# Editing a minibinder against a Bacillaceae amidase

The target is an N-acetylmuramoyl-L-alanine amidase family protein from Bacillaceae, possibly a single domain of it.

Target sequence: MTLTRKILIIFTTLITLTVSTLNPSTKANSTPTTPISEQSLYRFMPYDVVIDIGHGGIDGGTFHKTILEKDINLTIGLELYKELKKKHYLVGITRTHDYALSDDYHFSAIRSRHQRDLTQRKLIAEGLNPKLLISIHVNYSSSKKARGPMVIYQRRGNSYLIAALLQDNLNKLAQTKHSIVPSSTFFLLQSVDSPALIAEVGYISHPQERALLQQPAYQQQIAQAISNTIDQYFTLYPSIAN

Starting minibinder, 76 residues in four helices: SPSEKIKSLKMELRILLKRILELLSEMGITIEDIKAVFTDPEVKEKVFKKVYKHPELLKLIIRADDVQEELAEESQ

Backbone model:
Amino acid sequence: MTLTRKILIIFTTLITLTVSTLNPSTKANSTPTTPISEQSLYRFMPYDVVIDIGHGGIDGGTFHKTILEKDINLTIGLELYKELKKKHYLVGITRTHDYALSDDYHFSAIRSRHQRDLTQRKLIAEGLNPKLLISIHVNYSSSKKARGPMVIYQRRGNSYLIAALLQDNLNKLAQTKHSIVPSSTFFLLQSVDSPALIAEVGYISHPQERALLQQPAYQQQIAQAISNTIDQYFTLYPSIAN
Amino acid sequence: SPSEKIKSLKMELRILLKRILELLSEMGITIEDIKAVFTDPEVKEKVFKKVYKHPELLKLIIRADDVQEELAEESQ
Repeated sequence: MTLTRKILIIFTTLITLTVSTLNPSTKANSTPTTPISEQSLYRFMPYDVVIDIGHGGIDGGTFHKTILEKDINLTIGLELYKELKKKHYLVGITRTHDYALSDDYHFSAIRSRHQRDLTQRKLIAEGLNPKLLISIHVNYSSSKKARGPMVIYQRRGNSYLIAALLQDNLNKLAQTKHSIVPSSTFFLLQSVDSPALIAEVGYISHPQERALLQQPAYQQQIAQAISNTIDQYFTLYPSIAN
Repeated sequence: SPSEKIKSLKMELRILLKRILELLSEMGITIEDIKAVFTDPEVKEKVFKKVYKHPELLKLIIRADDVQEELAEESQ
């Protein structure tokens, strides 16, 4: 009968595609609270936003003593996810807990854990085909005076449009006047076709910003600034939606 | 238009495949298990027993296969 063949064909398709890291727990009591709604299946629309939460698991990112970038990124990313879902955006997210995305990459052609991690993030973004990819990070400098948000955009395409809006809104929050930064060297920005940004939301090396980045109220303000920027972007540029 | 139909079908397929994989993961079926279906008869039997008992998953698989067939026809 054709049902067994349909299962095998779909399994072949899954093997050739990168697996989403919307990790429903395999444990009995863990169900994703974020419905991938039946509305998403019937609307046939690309994702509005994919949130890439930088680092995770054995990769702590930048740090100061026991304060790790990966944990700050996760908290801000989850707050942003909640805010965007409330606004009825179709939102994807690269991780919902502390783990290394390299653990989800099971094709052995890439031996480097770091390259497997970045490739997994790329494959999630390509699989969801979002109108916007935002990667959340925390910066570091050997200068303890370096502070403030830095929005990094793709040298190609139109990502500079939302980068300018986001930099301005984050500057207001941090009381800074930084300009957006183009990049051709960040793997994720180079490799995805979607408009993509890296948001370095502050400096873990800066004592005052490090204290703020640990405060739930400030983390929520960062998430709200990003969420409001996304509203502004889609309002100003509705044709970019497709 | 045919171009917009293809774009719509590709979008639906991505959504379906993502949901299928989420359900398989919830059932404890890993990507290694999916690969092993093609090389290990014991894994195939164990995986298929779980899949055949999951009506939502079967409906999604049937729809995803139908979408793939329609994409192949539209690309001719």

The starting site is a largely hydrophobic helix near the target's N-terminus. Target Phe11 is surrounded by binder Leu24, Ile34, Val37, Phe38 and Val47, while target Ile7 meets the binder's third and fourth helices. Polar contacts include a salt bridge from binder Asp65 to target Lys6.

All structures and binding effects here, however plausible, are computed rather than measured. Each mutant is made from, and compared with, the best design so far, called the working design.

## Mutant 1: Phe38→His + Thr39→Ala

With Phe38→His + Thr39→Ala, the modelled complex seems more tightly bound. Both positions lie in the loop after the binder's second helix. Phe38 rests against target Leu8, Phe11 and Ile15, and Thr39 has no lasting partner. His38 gives up Ile15, keeps the others, hydrogen-bonds to target Thr12 and the Leu8 backbone, and reaches target Asp104 and Ile124. Ala39 forms a backbone-to-backbone hydrogen bond with target Ile93, in a strand.

The binder also shifts. Its Leu21 gains target Leu14, its Asp40 hydrogen-bonds to target Tyr47, its Lys35 trades target Ile15 for Gly127, and its Ile20 leaves target Ile10. A ring able to hydrogen-bond, beside a small residue, may let the loop settle against more of the target, though neither edit can be credited alone. Both are carried forward.

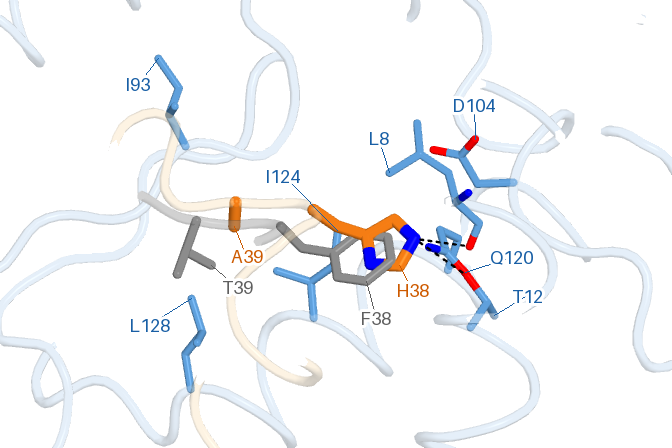
Phe38→His + Thr39→Ala near target Leu8, Thr12, Ile93 and Ile124, with the old binder laid onto the new pose (old side chains gray, new ones orange, target residues blue). Each close-up shows one of several predicted models, with close polar atoms joined by dashes; the text goes by what most predictions agree on, which may be fewer bonds.

## Mutant 2: Ile34→Lys + Glu42→Asp

Ile34→Lys + Glu42→Asp is predicted to weaken binding greatly. In the working design, Ile34 of the second helix lies against target Phe11 and Ile15, and Glu42 of the third forms a salt bridge with target Lys85. The mutant cannot be placed reliably, so its contacts are unknown. Lysine would bring charge into a hydrophobic patch, and the shorter aspartate might fail to reach Lys85; either could be responsible. Neither edit is kept.

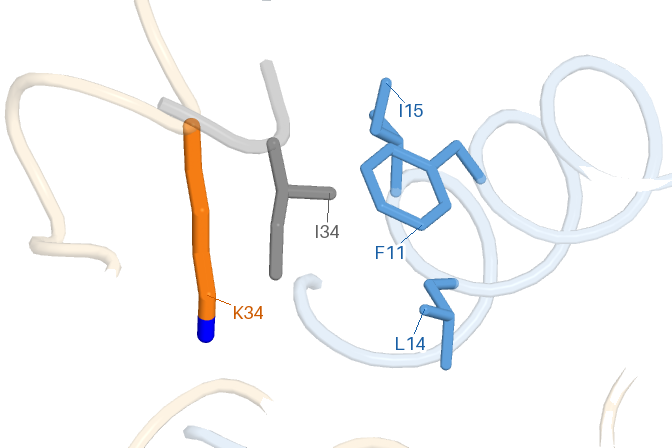
Ile34→Lys, overlaid on the working design's pose, beside target Phe11, Leu14 and Ile15.

## Mutant 3: Leu17→Glu + Val47→Phe

Following Leu17→Glu + Val47→Phe, the complex is predicted to be far less stable. Binder Leu17, in the first helix, contacts target Thr13 and Leu14, while binder Val47, in the third, contacts target Phe11. No trustworthy arrangement emerges for the mutant. Burying a glutamate is generally costly, and a bulky ring could crowd Phe11, but the two effects cannot be separated here. The working design stands.

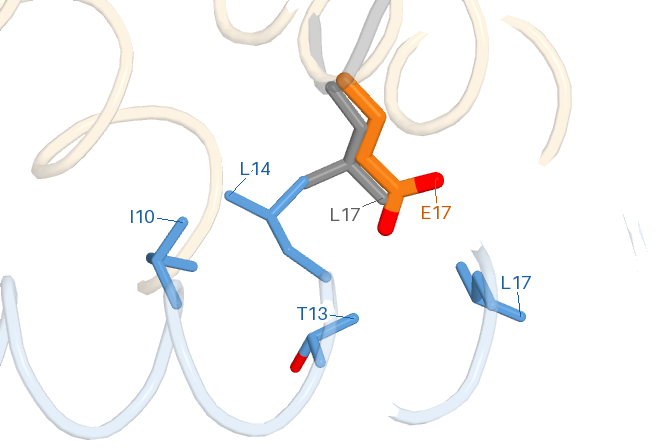
Leu17→Glu, superimposed on the working design's pose, with target Ile10, Thr13, Leu14 and Leu17.

## Mutant 4: Tyr52→His

With Tyr52→His, the computed complex seems much more loosely bound. Tyr52, in the binder's third helix, leans on target Leu3 and Ile7 and hydrogen-bonds to target Thr4, including its backbone. With histidine, the binder's position becomes uncertain. It is tempting to blame the loss of tyrosine's contacts, but the trouble could equally be something histidine introduces. The contacts do not settle the cause, and Tyr52 stays.

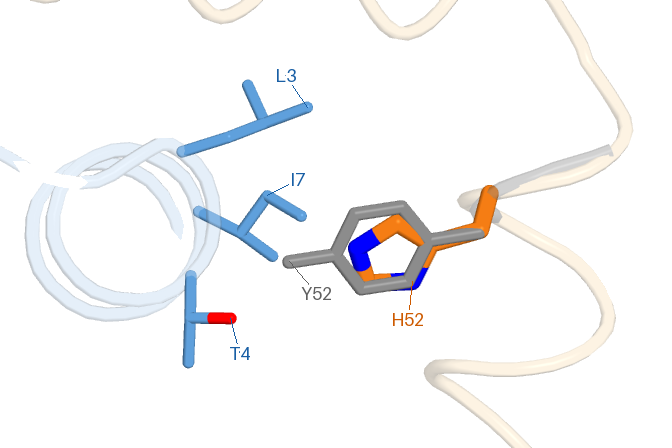
Tyr52→His, laid onto the working design's pose, near target Leu3, Thr4 and Ile7.

## Mutant 5: Ile34→Val

Ile34→Val strengthens predicted binding to the target. Isoleucine at this second-helix position touches target Phe11 and Ile15; valine keeps Phe11 and meets Leu14 in place of Ile15. Valine is still hydrophobic and β-branched but is one carbon smaller, which may fit this part of the target helix more comfortably. Val34 joins the working design.

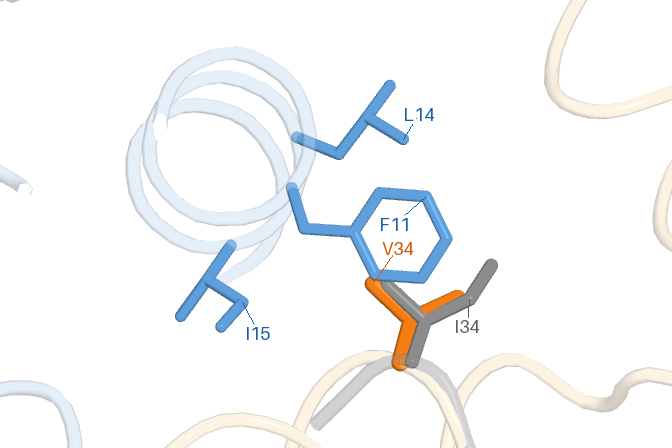
Ile34→Val beside target Phe11, Leu14 and Ile15.

## Mutant 6: Glu32→Arg

Following Glu32→Arg, the modelled complex is far more stable. Glu32, in the binder's second helix, lies against target Phe44. Arg32 instead hydrogen-bonds to the backbone of target Tyr42 and Met45 and nestles against target Tyr42, Arg43 and Tyr47. Elsewhere, binder Asp65 loses a contact with target Ile10.

Arginine's guanidinium group can donate hydrogen bonds to backbone carbonyls, which a carboxylate cannot. That ability, on a long side chain, probably anchors the binder to a patch beyond the N-terminal helix. Arg32 is carried forward.

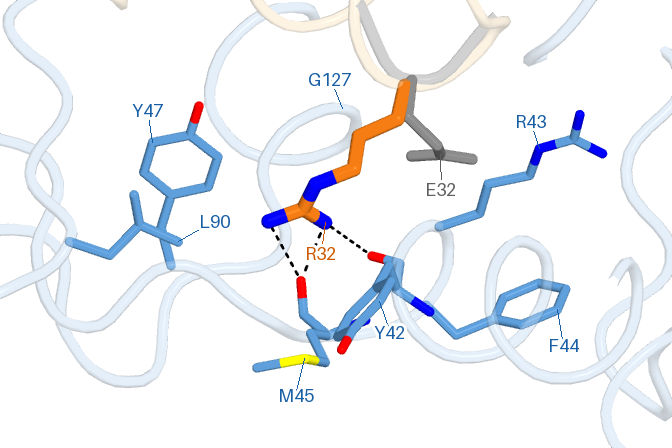
Glu32→Arg among target Tyr42, Arg43, Phe44, Met45 and Tyr47.

## Mutant 7: Val37→Gly

With Val37→Gly, the predicted complex seems much more loosely bound. Val37, at the end of the binder's second helix, helps enclose target Phe11, and the glycine mutant has no dependable placement. Removing the side chain probably leaves a gap beside the ring, and glycine's flexibility may also fray the helix leading into the loop. Val37 is retained.

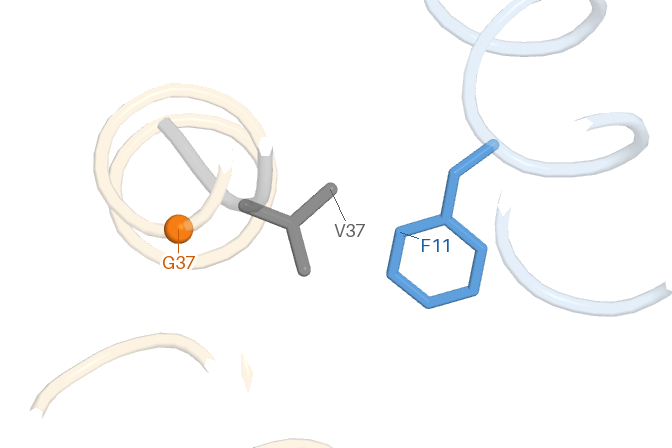
Val37→Gly, overlaid on the working design's pose, next to target Phe11.

## Mutant 8: Ala72→Ser

Ala72→Ser leaves predicted binding essentially unchanged. Ala72, in the binder's fourth helix, only grazes target Phe107, and serine does the same. Exchanging small side chains at the rim apparently offers little to gain or lose. The working design keeps alanine.

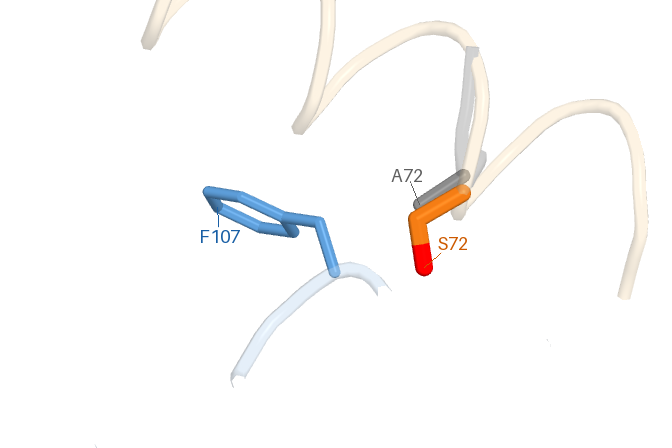
Ala72→Ser near target Phe107.

## Mutant 9: Tyr52→Gln

Following Tyr52→Gln, the complex is expected to be about equally stable. Glutamine gives up tyrosine's contacts with target Leu3 and Ile7 and its hydrogen bonds to target Thr4, which it merely brushes. Those interactions therefore look dispensable, at least in a binder that now carries Arg32 and Val34. The contacts do not explain why histidine fares so differently in mutant 4. Tyr52 remains.

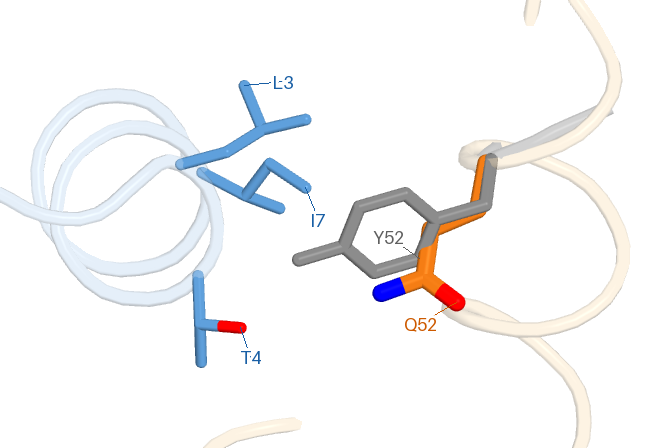
Tyr52→Gln with target Leu3, Thr4 and Ile7.

## Mutant 10: Pro41→Thr + Glu69→Ser

With Pro41→Thr + Glu69→Ser, the modelled complex seems far more loosely bound. Pro41, at the start of the binder's third helix, sits against target Tyr81 and Ile93, whereas threonine only skims target Tyr81 and Thr96. In the fourth helix, Glu69 contacts target Phe107, and serine finds no regular partner. Binder Asp65 regains target Ile10.

Proline's rigid ring may both fill its niche and steady the adjoining loop, and serine may be too short to reach Phe107. Either loss could dominate, and both edits are dropped.

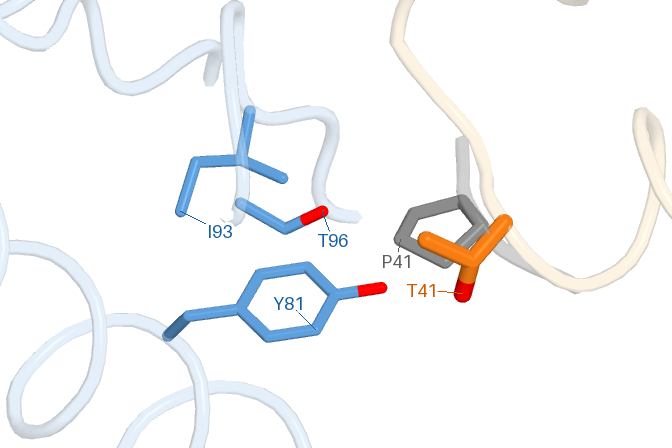
Pro41→Thr near target Tyr81, Ile93 and Thr96.

## Mutant 11: Ile62→Ala

Ile62→Ala leaves computed binding about the same. Ile62, in the fourth helix, touches target Leu3, a contact alanine does not maintain. Binder Tyr52 also loses its hydrogen bond to the target Thr4 backbone, and binder Asp65 its salt bridge to target Lys6. Like mutant 9, this suggests that contacts at the tip of the target helix contribute little. The edit is not adopted.

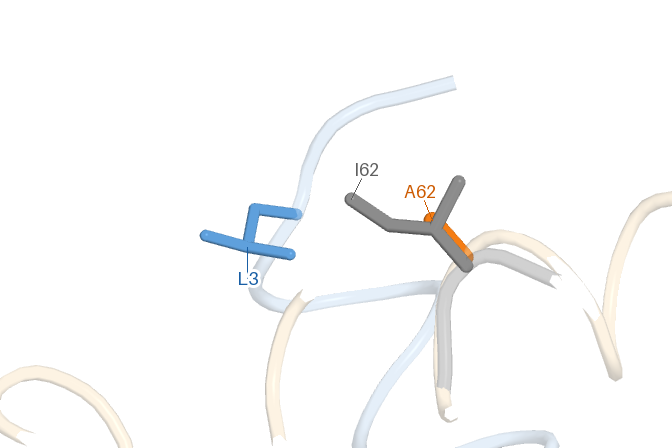
Ile62→Ala beside target Leu3.

## Mutant 12: Glu42→Trp

Following Glu42→Trp, the predicted complex is much less stable. Binder Glu42 pairs with target Lys85, while tryptophan makes no persistent target contact. Binder His38 also stops nestling against target Phe11 and Thr12, although binder Asp65 picks up target Ile10. The cost plausibly combines a lost charge pair with a disturbance of the nearby loop. Glu42 stays.

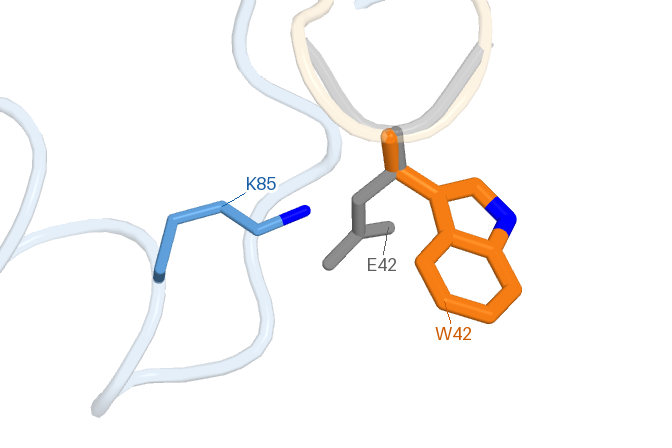
Glu42→Trp near target Lys85.

## Mutant 13: Ala39→Glu

With Ala39→Glu, the computed complex seems far more loosely bound. Binder Ala39 hydrogen-bonds to target Ile93 through the backbone, and the mutant yields no reliable bound structure. Glutamate has the same backbone atoms, but such a bond requires the chains to come close, probably leaving little room or water for a long, charged side chain. Ala39 is retained.

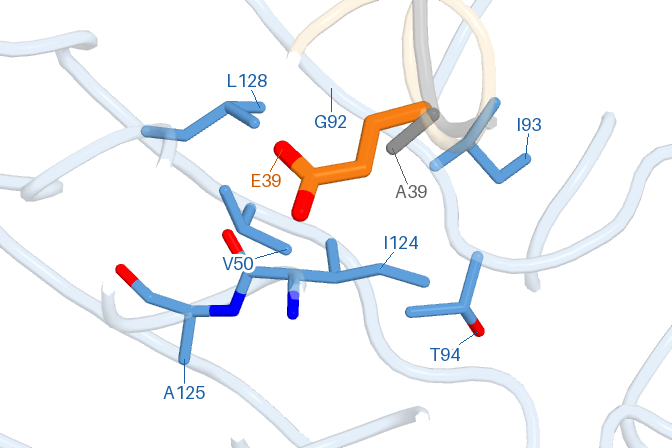
Ala39→Glu, laid onto the working design's pose, among target Gly92, Ile93, Thr94, Ile124 and Leu128.

## Mutant 14: Leu24→Phe

Leu24→Phe makes no clear difference to predicted binding. Either side chain reaches from the binder's first helix to target Phe11. Elsewhere, binder Ile61 loses target Lys6, and binder Ala64 loses target Ile10. The position appears to accept a larger hydrophobic group, with no net benefit from an aromatic ring. The working design keeps leucine.

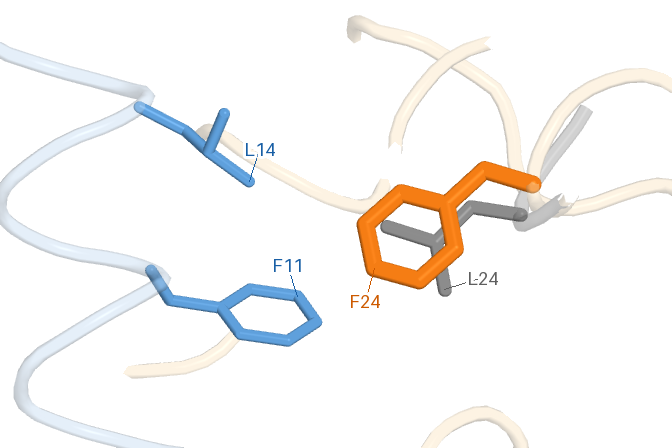
Leu24→Phe beside target Phe11 and Leu14.

## Mutant 15: Leu17→Ile

Following Leu17→Ile, the modelled complex is about as stable as before. Binder Leu17 now contacts target Thr13, Leu14 and Leu17; isoleucine keeps the leucines and lets go of the threonine. Hydrophobic character may matter more here than exact shape, a reading consistent with mutant 3. The edit is not carried forward.

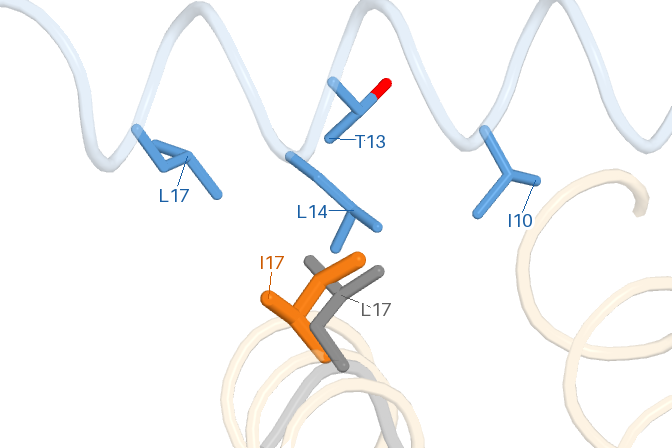
Binder Leu17→Ile with target Ile10, Thr13, Leu14 and Leu17.

## The final design

The best design is mutant 6, which carries Glu32→Arg + Ile34→Val + Phe38→His + Thr39→Ala. It is predicted to bind far better than the starting design, and its interface is modelled with confidence.

Final sequence: SPSEKIKSLKMELRILLKRILELLSEMGITIRDVKAVHADPEVKEKVFKKVYKHPELLKLIIRADDVQEELAEESQ

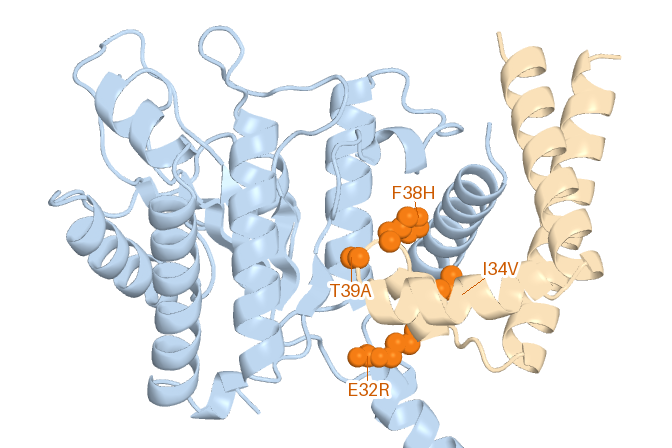
The whole final complex, with the target pale blue, the binder pale orange and the side chains that differ from the start as orange spheres.

## What this target wants from a binder

The predictions favor a hydrophobic cradle around target Phe11 and Leu14. At binder position 34, valine does better than isoleucine, and at 37 it does far better than glycine. Positions 17 and 24 tolerate the hydrophobic alternatives tried.

They also favor reaching beyond that helix. Binder Arg32 offers long reach and hydrogen-bond donors to the target backbone at Tyr42 and Met45. In the binder's loop, His38 and a small Ala39 together link target Thr12 and Ile93, and the acidic Glu42 nearby pairs with target Lys85. Contacts with the target's N-terminal tip, and at binder position 72, seem less important.

The predictions argue against glycine at binder position 37, glutamate at 39, tryptophan at 42 and histidine at 52. With less certainty, because these edits come only in pairs, they also discourage charge at 17 or 34, extra bulk at 47, shorter side chains at 42 or 69, and replacing Pro41.